# Minibinder design against a bacterial pyridoxamine 5'-phosphate oxidase family protein

The starting design is a 92-residue helical minibinder that rests its second and fourth helices against the target, a bacterial pyridoxamine 5'-phosphate oxidase family protein.

Target sequence: MVALPPEVVELIKDKGTLKLLATTDEHGNPHAVVKGSLTVLDDGHLAYRETLESSQTNSNLLRSIWFDKKVAVTIVGANRESYQIKGKPYRYVINGSLYKEFYLAARERGGPDSELAGVWLIAPEEVRTQSSKARKEEEERKHPHVRHYDRAVYLSREQSPR

Starting binder: DIIKKIDKLINALTDALNELQDASESEKQEKQFKFIQALIRLIRLLRKLEFEGGDEKLIKRVKKIISRILSKISKKEAKKIKEKFGIVIDAD

Binder helix 2 runs from a largely hydrophobic target patch (Leu62, Trp66, Phe67), past Glu53 and Ile94, to the target helix bearing Tyr99 and Tyr103. Binder helix 4 lies against target Ile65, Trp66 and Tyr92. All structures here are models, and every effect on binding is predicted from them rather than measured.

## p.Phe33Leu, p.Arg44Val and p.Phe85Tyr

This variant ranks far below the starting design, which remains the running best. Binder Arg44 forms a salt bridge with target Glu53 and a hydrogen bond to the Ala117 backbone; valine can make neither and only touches Ile94. Binder Leu33 trades target Leu62 for Trp66, while Tyr85 keeps the same neighbours as phenylalanine. The lost arginine bonds are a plausible cause, though the three changes are not separated.

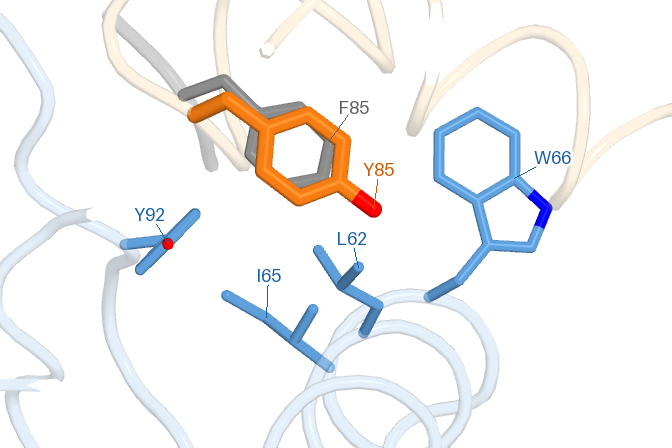
Binder p.Phe85Tyr beside target Leu62, Ile65, Trp66 and Tyr92, with the old side chain gray, the new one orange and target residues blue. The close-ups each come from a single predicted structure, whose polar contacts are dashed; the description keeps to bonds found in a majority of the models.

## p.Phe51Ile

Predicted affinity rises, and this variant becomes the running best. On binder helix 2, phenylalanine contacts target Tyr99 and Lys100. Isoleucine keeps both and adds Tyr103 and Leu104, suggesting that a compact, branched side chain fits this helix face better than a flat ring.

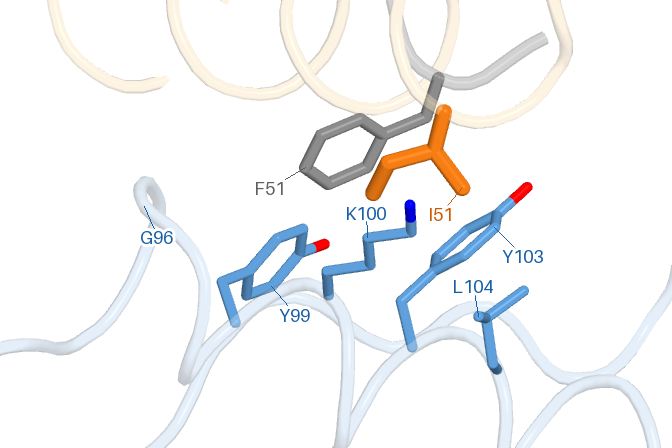
Binder p.Phe51Ile with target Gly96, Tyr99, Lys100, Tyr103 and Leu104.

## p.Phe33Leu, p.Gln37Ile and p.Glu52Leu

The ranking is about level, so these changes are not kept. Binder Leu33 exchanges target Ser59 for Trp66, and Ile37 touches Leu62 as glutamine does. Binder Leu52 still meets target Arg107 but gives up glutamate's salt bridge to it and hydrogen bond to Tyr103. Those bonds may be dispensable, or their loss may be offset elsewhere.

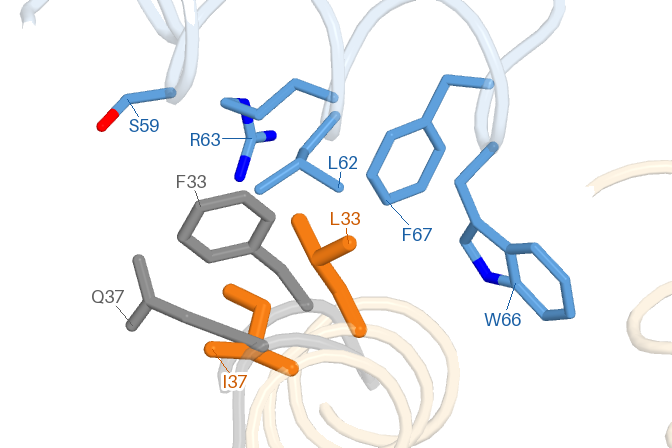
Binder p.Phe33Leu and p.Gln37Ile with target Ser59, Leu62, Arg63, Trp66 and Phe67.

## p.Phe33Leu

Alone, this change leaves predicted affinity essentially unchanged, and the running best stands. Leucine retains target Leu62 and Arg63, leaves Ser59, and reaches Trp66 and Phe67. The patch seems to accept either hydrophobic side chain.

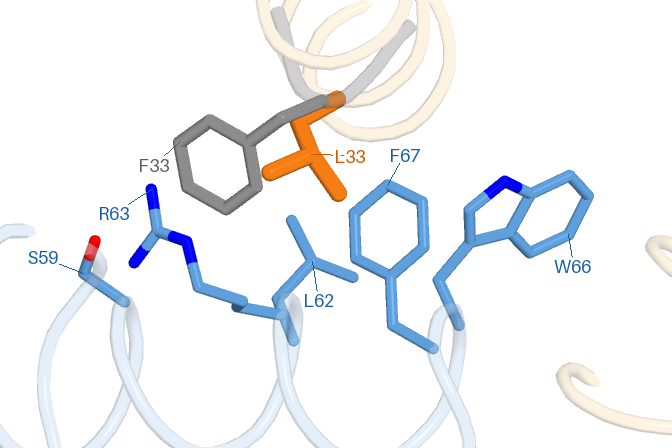
Binder p.Phe33Leu with target Ser59, Leu62, Arg63, Trp66 and Phe67.

## p.Glu77Leu

This variant ranks much like the running best and is set aside. Glutamate on binder helix 4 only grazes target Trp66, whereas leucine rests against it. The added nonpolar contact brings no evident net gain.

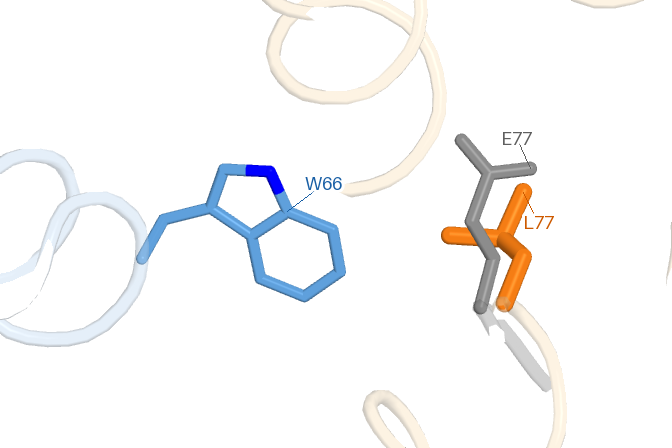
Binder p.Glu77Leu with target Trp66.

## p.Gln37Val, p.Arg44Lys and p.Ile81Asp

Predicted affinity falls sharply, and the changes are discarded. Binder Val37 loses hold of target Leu62. Binder Lys44 preserves the bonds to target Glu53 and Ala117, and trades Tyr99 for Tyr92 and Ile94. On the binder's fourth helix, Asp81 puts a charge against target Trp66 in place of a hydrophobic group. That mismatch could be costly, but its share is unknown.

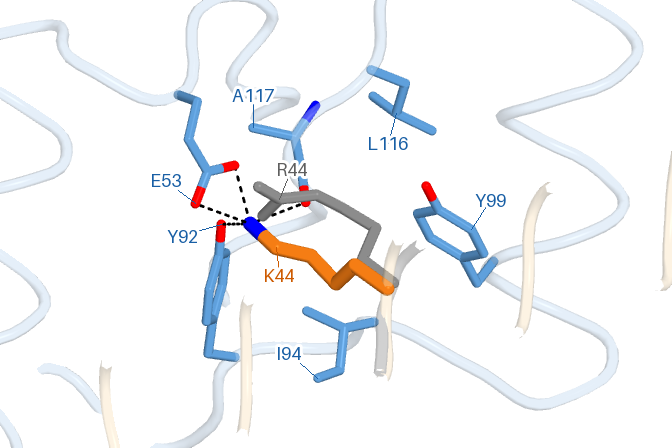
Binder p.Arg44Lys with target Glu53, Tyr92, Ile94, Tyr99, Leu116 and Ala117.

## p.Gln29Ile, p.Ile40Leu and p.Arg41Lys

The combination ranks much worse and is not carried forward. Binder Ile29 keeps glutamine's contact with target Phe67. Binder Leu40 holds target Tyr92 but loses Leu62 and Ile94, and binder Lys41 stays beside Glu53 without arginine's salt bridge. Either of these chemically conservative swaps may be disturbing the middle of the interface.

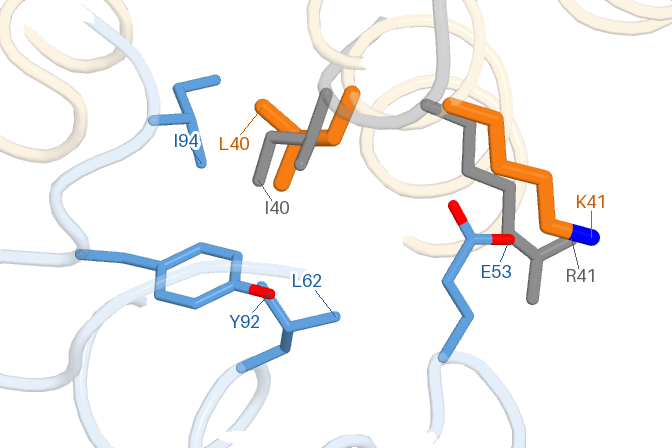
Binder p.Ile40Leu and p.Arg41Lys with target Glu53, Leu62, Tyr92 and Ile94.

## p.Phe33Leu, p.Ile40Val and p.Ile43Val

This variant ranks higher and takes over as the running best, with p.Phe51Ile retained. Binder Leu33 leaves target Ser59 and Leu62 for Trp66 and Phe67, keeping Arg63. Binder Val40 releases target Leu62 but holds Tyr92 and Ile94, while Val43 settles against Ile94 and Asn95, which isoleucine only brushes. Binder Gly86 also gains a backbone hydrogen bond to target Asn95.

Smaller side chains may let the helix sit closer to this loop. Since p.Phe33Leu alone is neutral, the valines probably contribute, but neither is tested singly.

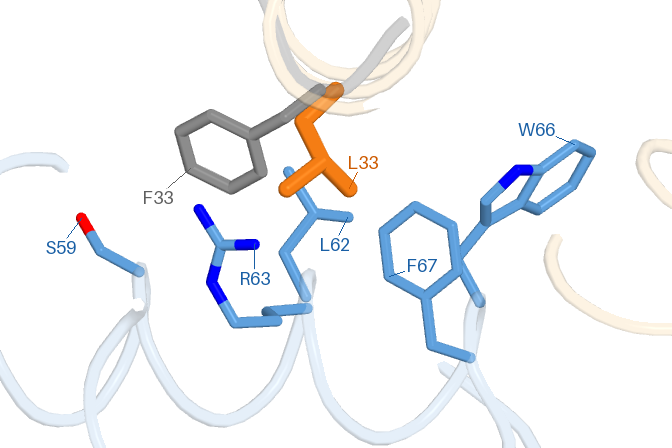
Binder p.Phe33Leu with target Ser59, Leu62, Arg63, Trp66 and Phe67.

## p.Gln32Trp

Predicted affinity holds roughly steady, and the change is not adopted. Glutamine skims target Trp66 and Phe67, while tryptophan lies against Trp66. Binder Leu33 loses its own contact with that ring, so one interaction may simply replace another.

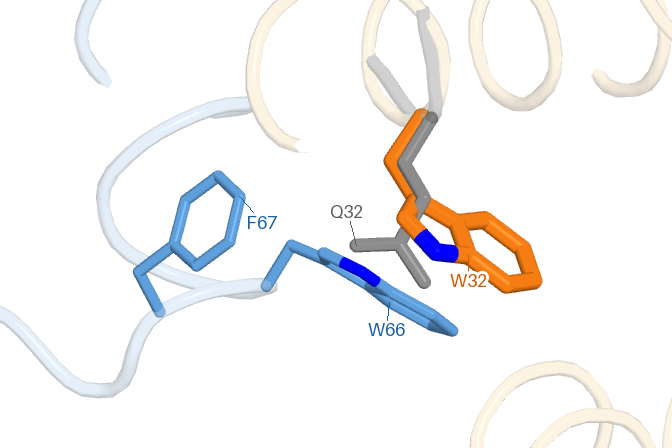
Binder p.Gln32Trp with target Trp66 and Phe67.

## p.Lys48Gln, p.Arg61Tyr and p.Lys79Glu

Together these rank lower than the running best and are dropped. Binder Lys48 lies along target Tyr99 and Tyr103 and hydrogen-bonds to the Leu116 backbone. Glutamine keeps Tyr103 and bonds to Tyr99, but loses Leu116. Binder positions 61 and 79 make no lasting target contact before or after, which points toward position 48.

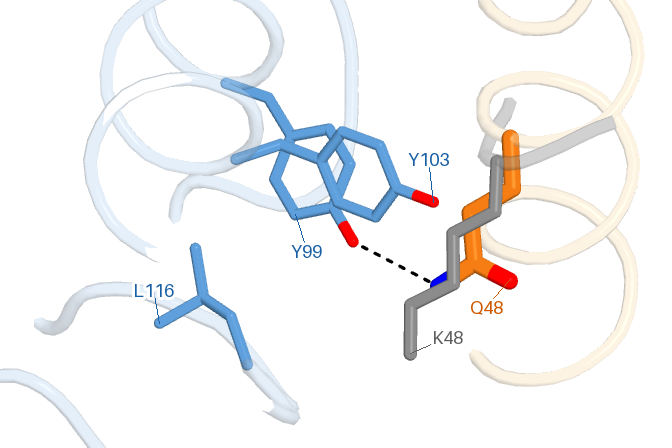
Binder p.Lys48Gln with target Tyr99, Tyr103 and Leu116.

## p.Lys48Gln

The single change also ranks worse, so the lysine stays. Glutamine again bonds to target Tyr99 instead of the Leu116 backbone, and binder Arg44 again loses its hydrogen bond to target Tyr92. This change suffices for a decline, perhaps because a shorter, neutral amide cannot stand in for lysine's long chain and charged tip.

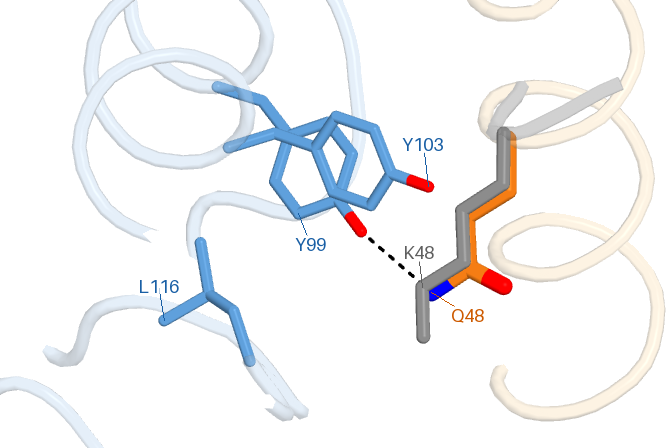
Binder p.Lys48Gln with target Tyr99, Tyr103 and Leu116.

## p.Arg44Asn, p.Glu52Gln and p.Lys80Glu

This variant ranks far lower, leaving the running best in place. Binder Asn44 bonds to target Tyr99 and Ala117 but lacks arginine's links to Glu53, Tyr92 and Ile94. Binder Gln52 keeps the hydrogen bond to target Tyr103 and loses Arg107, while binder Glu80 no longer bonds to the Trp66 backbone. Two salt bridges vanish at once, a likely cost that cannot be assigned to one change.

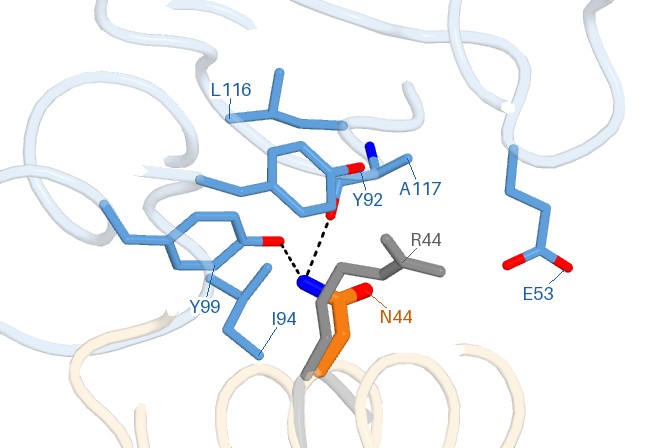
Binder p.Arg44Asn with target Glu53, Tyr92, Ile94, Tyr99, Leu116 and Ala117.

## p.Lys48Trp

Predicted affinity drops steeply, and the change is rejected. Tryptophan contacts and hydrogen-bonds to target Tyr103 but gives up Tyr99 and Leu116. Binder Arg44 also loses target Tyr92 and Ile94, so the bulky ring may unsettle its neighbour as well as removing lysine's bond.

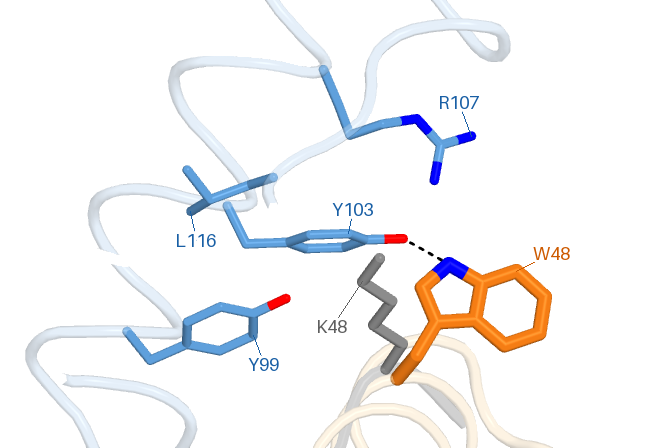
Binder p.Lys48Trp with target Tyr99, Tyr103, Arg107 and Leu116.

## p.Lys48Met

Methionine ranks below lysine and is not kept. It touches only target Tyr103, although binder Arg44 picks up a bond to the Leu116 backbone. Methionine is long and flexible too, so the decline suggests that lysine's charged, hydrogen-bonding tip matters.

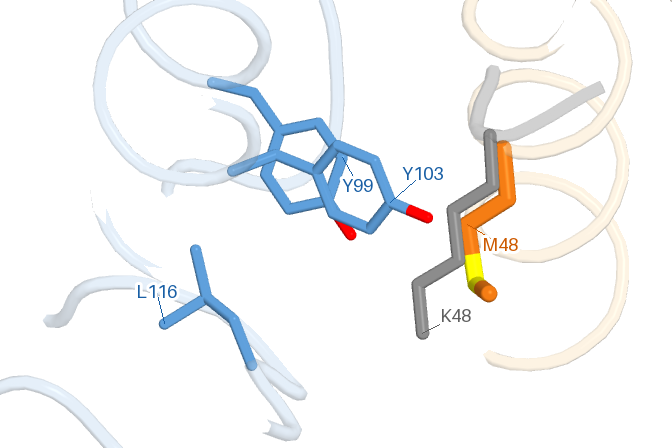
Binder p.Lys48Met with target Tyr99, Tyr103 and Leu116.

## p.Arg44Asp, p.Lys48Met and p.Lys80Met

The ranking is far worse, and the running best is unchanged. The model cannot place this binder reliably, so no new contacts can be described. The changes remove three positive side chains that bond to the target backbone at Ala117, Leu116 and Trp66. Binder Asp44 might also repel target Glu53.

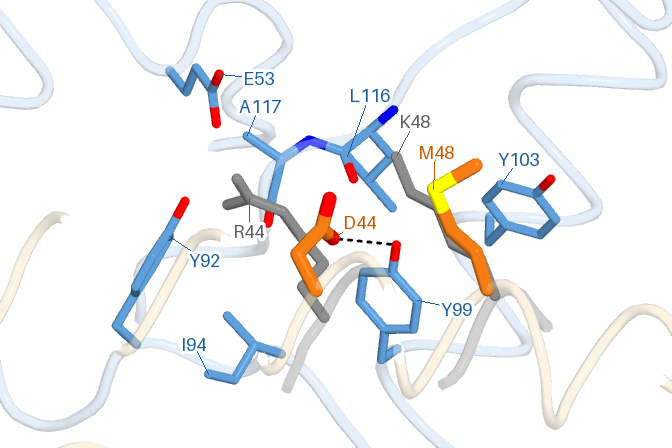
Binder p.Arg44Asp and p.Lys48Met with target Glu53, Tyr92, Ile94, Tyr99, Tyr103, Leu116 and Ala117.

## p.Arg47Tyr

This variant ranks about even with the running best and does not replace it. Like arginine, tyrosine contacts target Gly96 and Tyr99 and hydrogen-bonds to the Gly96 backbone; it also reaches Asn95. A long hydrogen-bond donor appears sufficient here, with or without a charge.

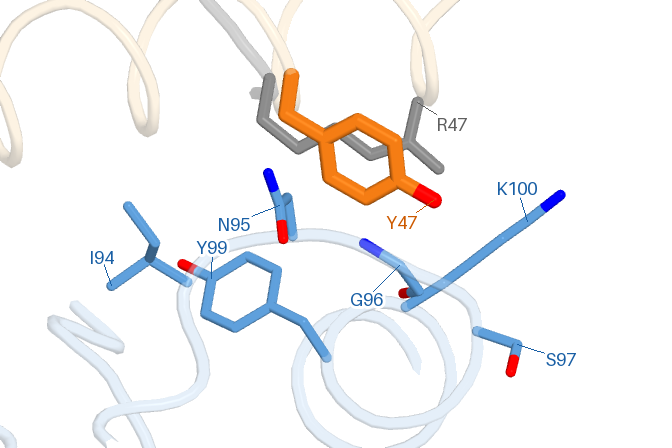
Binder p.Arg47Tyr with target Ile94, Asn95, Gly96, Ser97, Tyr99 and Lys100.

## The resulting design

The best design overall carries p.Phe33Leu, p.Ile40Val, p.Ile43Val and p.Phe51Ile. It ranks above the starting design, and its interface is modelled with confidence.

Final binder: DIIKKIDKLINALTDALNELQDASESEKQEKQLKFIQALVRLVRLLRKLEIEGGDEKLIKRVKKIISRILSKISKKEAKKIKEKFGIVIDAD

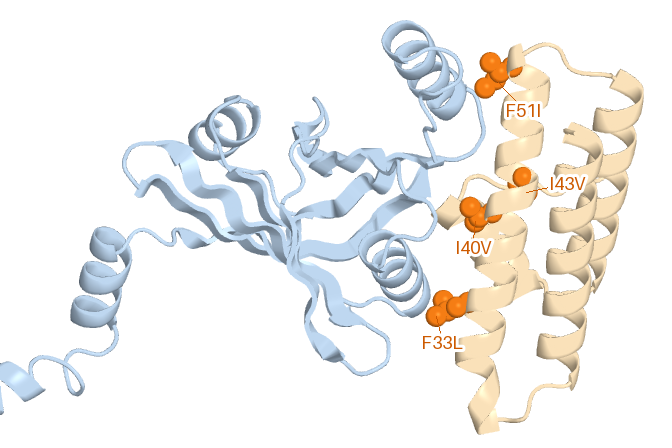
The whole final complex, with the target pale blue, the binder pale orange and side chains that differ from the start as orange spheres.

## What the predictions favor

The predictions favor compact hydrophobic side chains along binder helix 2: isoleucine at 51 against target Tyr103 and Leu104, and valines at 40 and 43 around Ile94, though the valines are supported only as part of a combination. Binder position 33 accepts leucine or phenylalanine. Binder Ile36, Ile81 and Phe85 cover target Trp66 and its surroundings, and extra hydrophobic contact from 32 or 77 offers no predicted benefit.

Long, positive side chains are favored near target Glu53 and the Leu116–Ala117 backbone. The case for binder Lys48 is clearest, since glutamine, methionine and especially tryptophan each rank lower. Binder Arg41 and Arg44 are worth keeping, as every variant replacing either ranks far worse, albeit always alongside other changes. Binder position 47 tolerates arginine or tyrosine, both bonding to target Gly96.

The main things to avoid are a neutral or bulky residue at binder position 48 and, more tentatively, short or acidic residues at 44 and acidic residues at 80 or 81, facing target Trp66.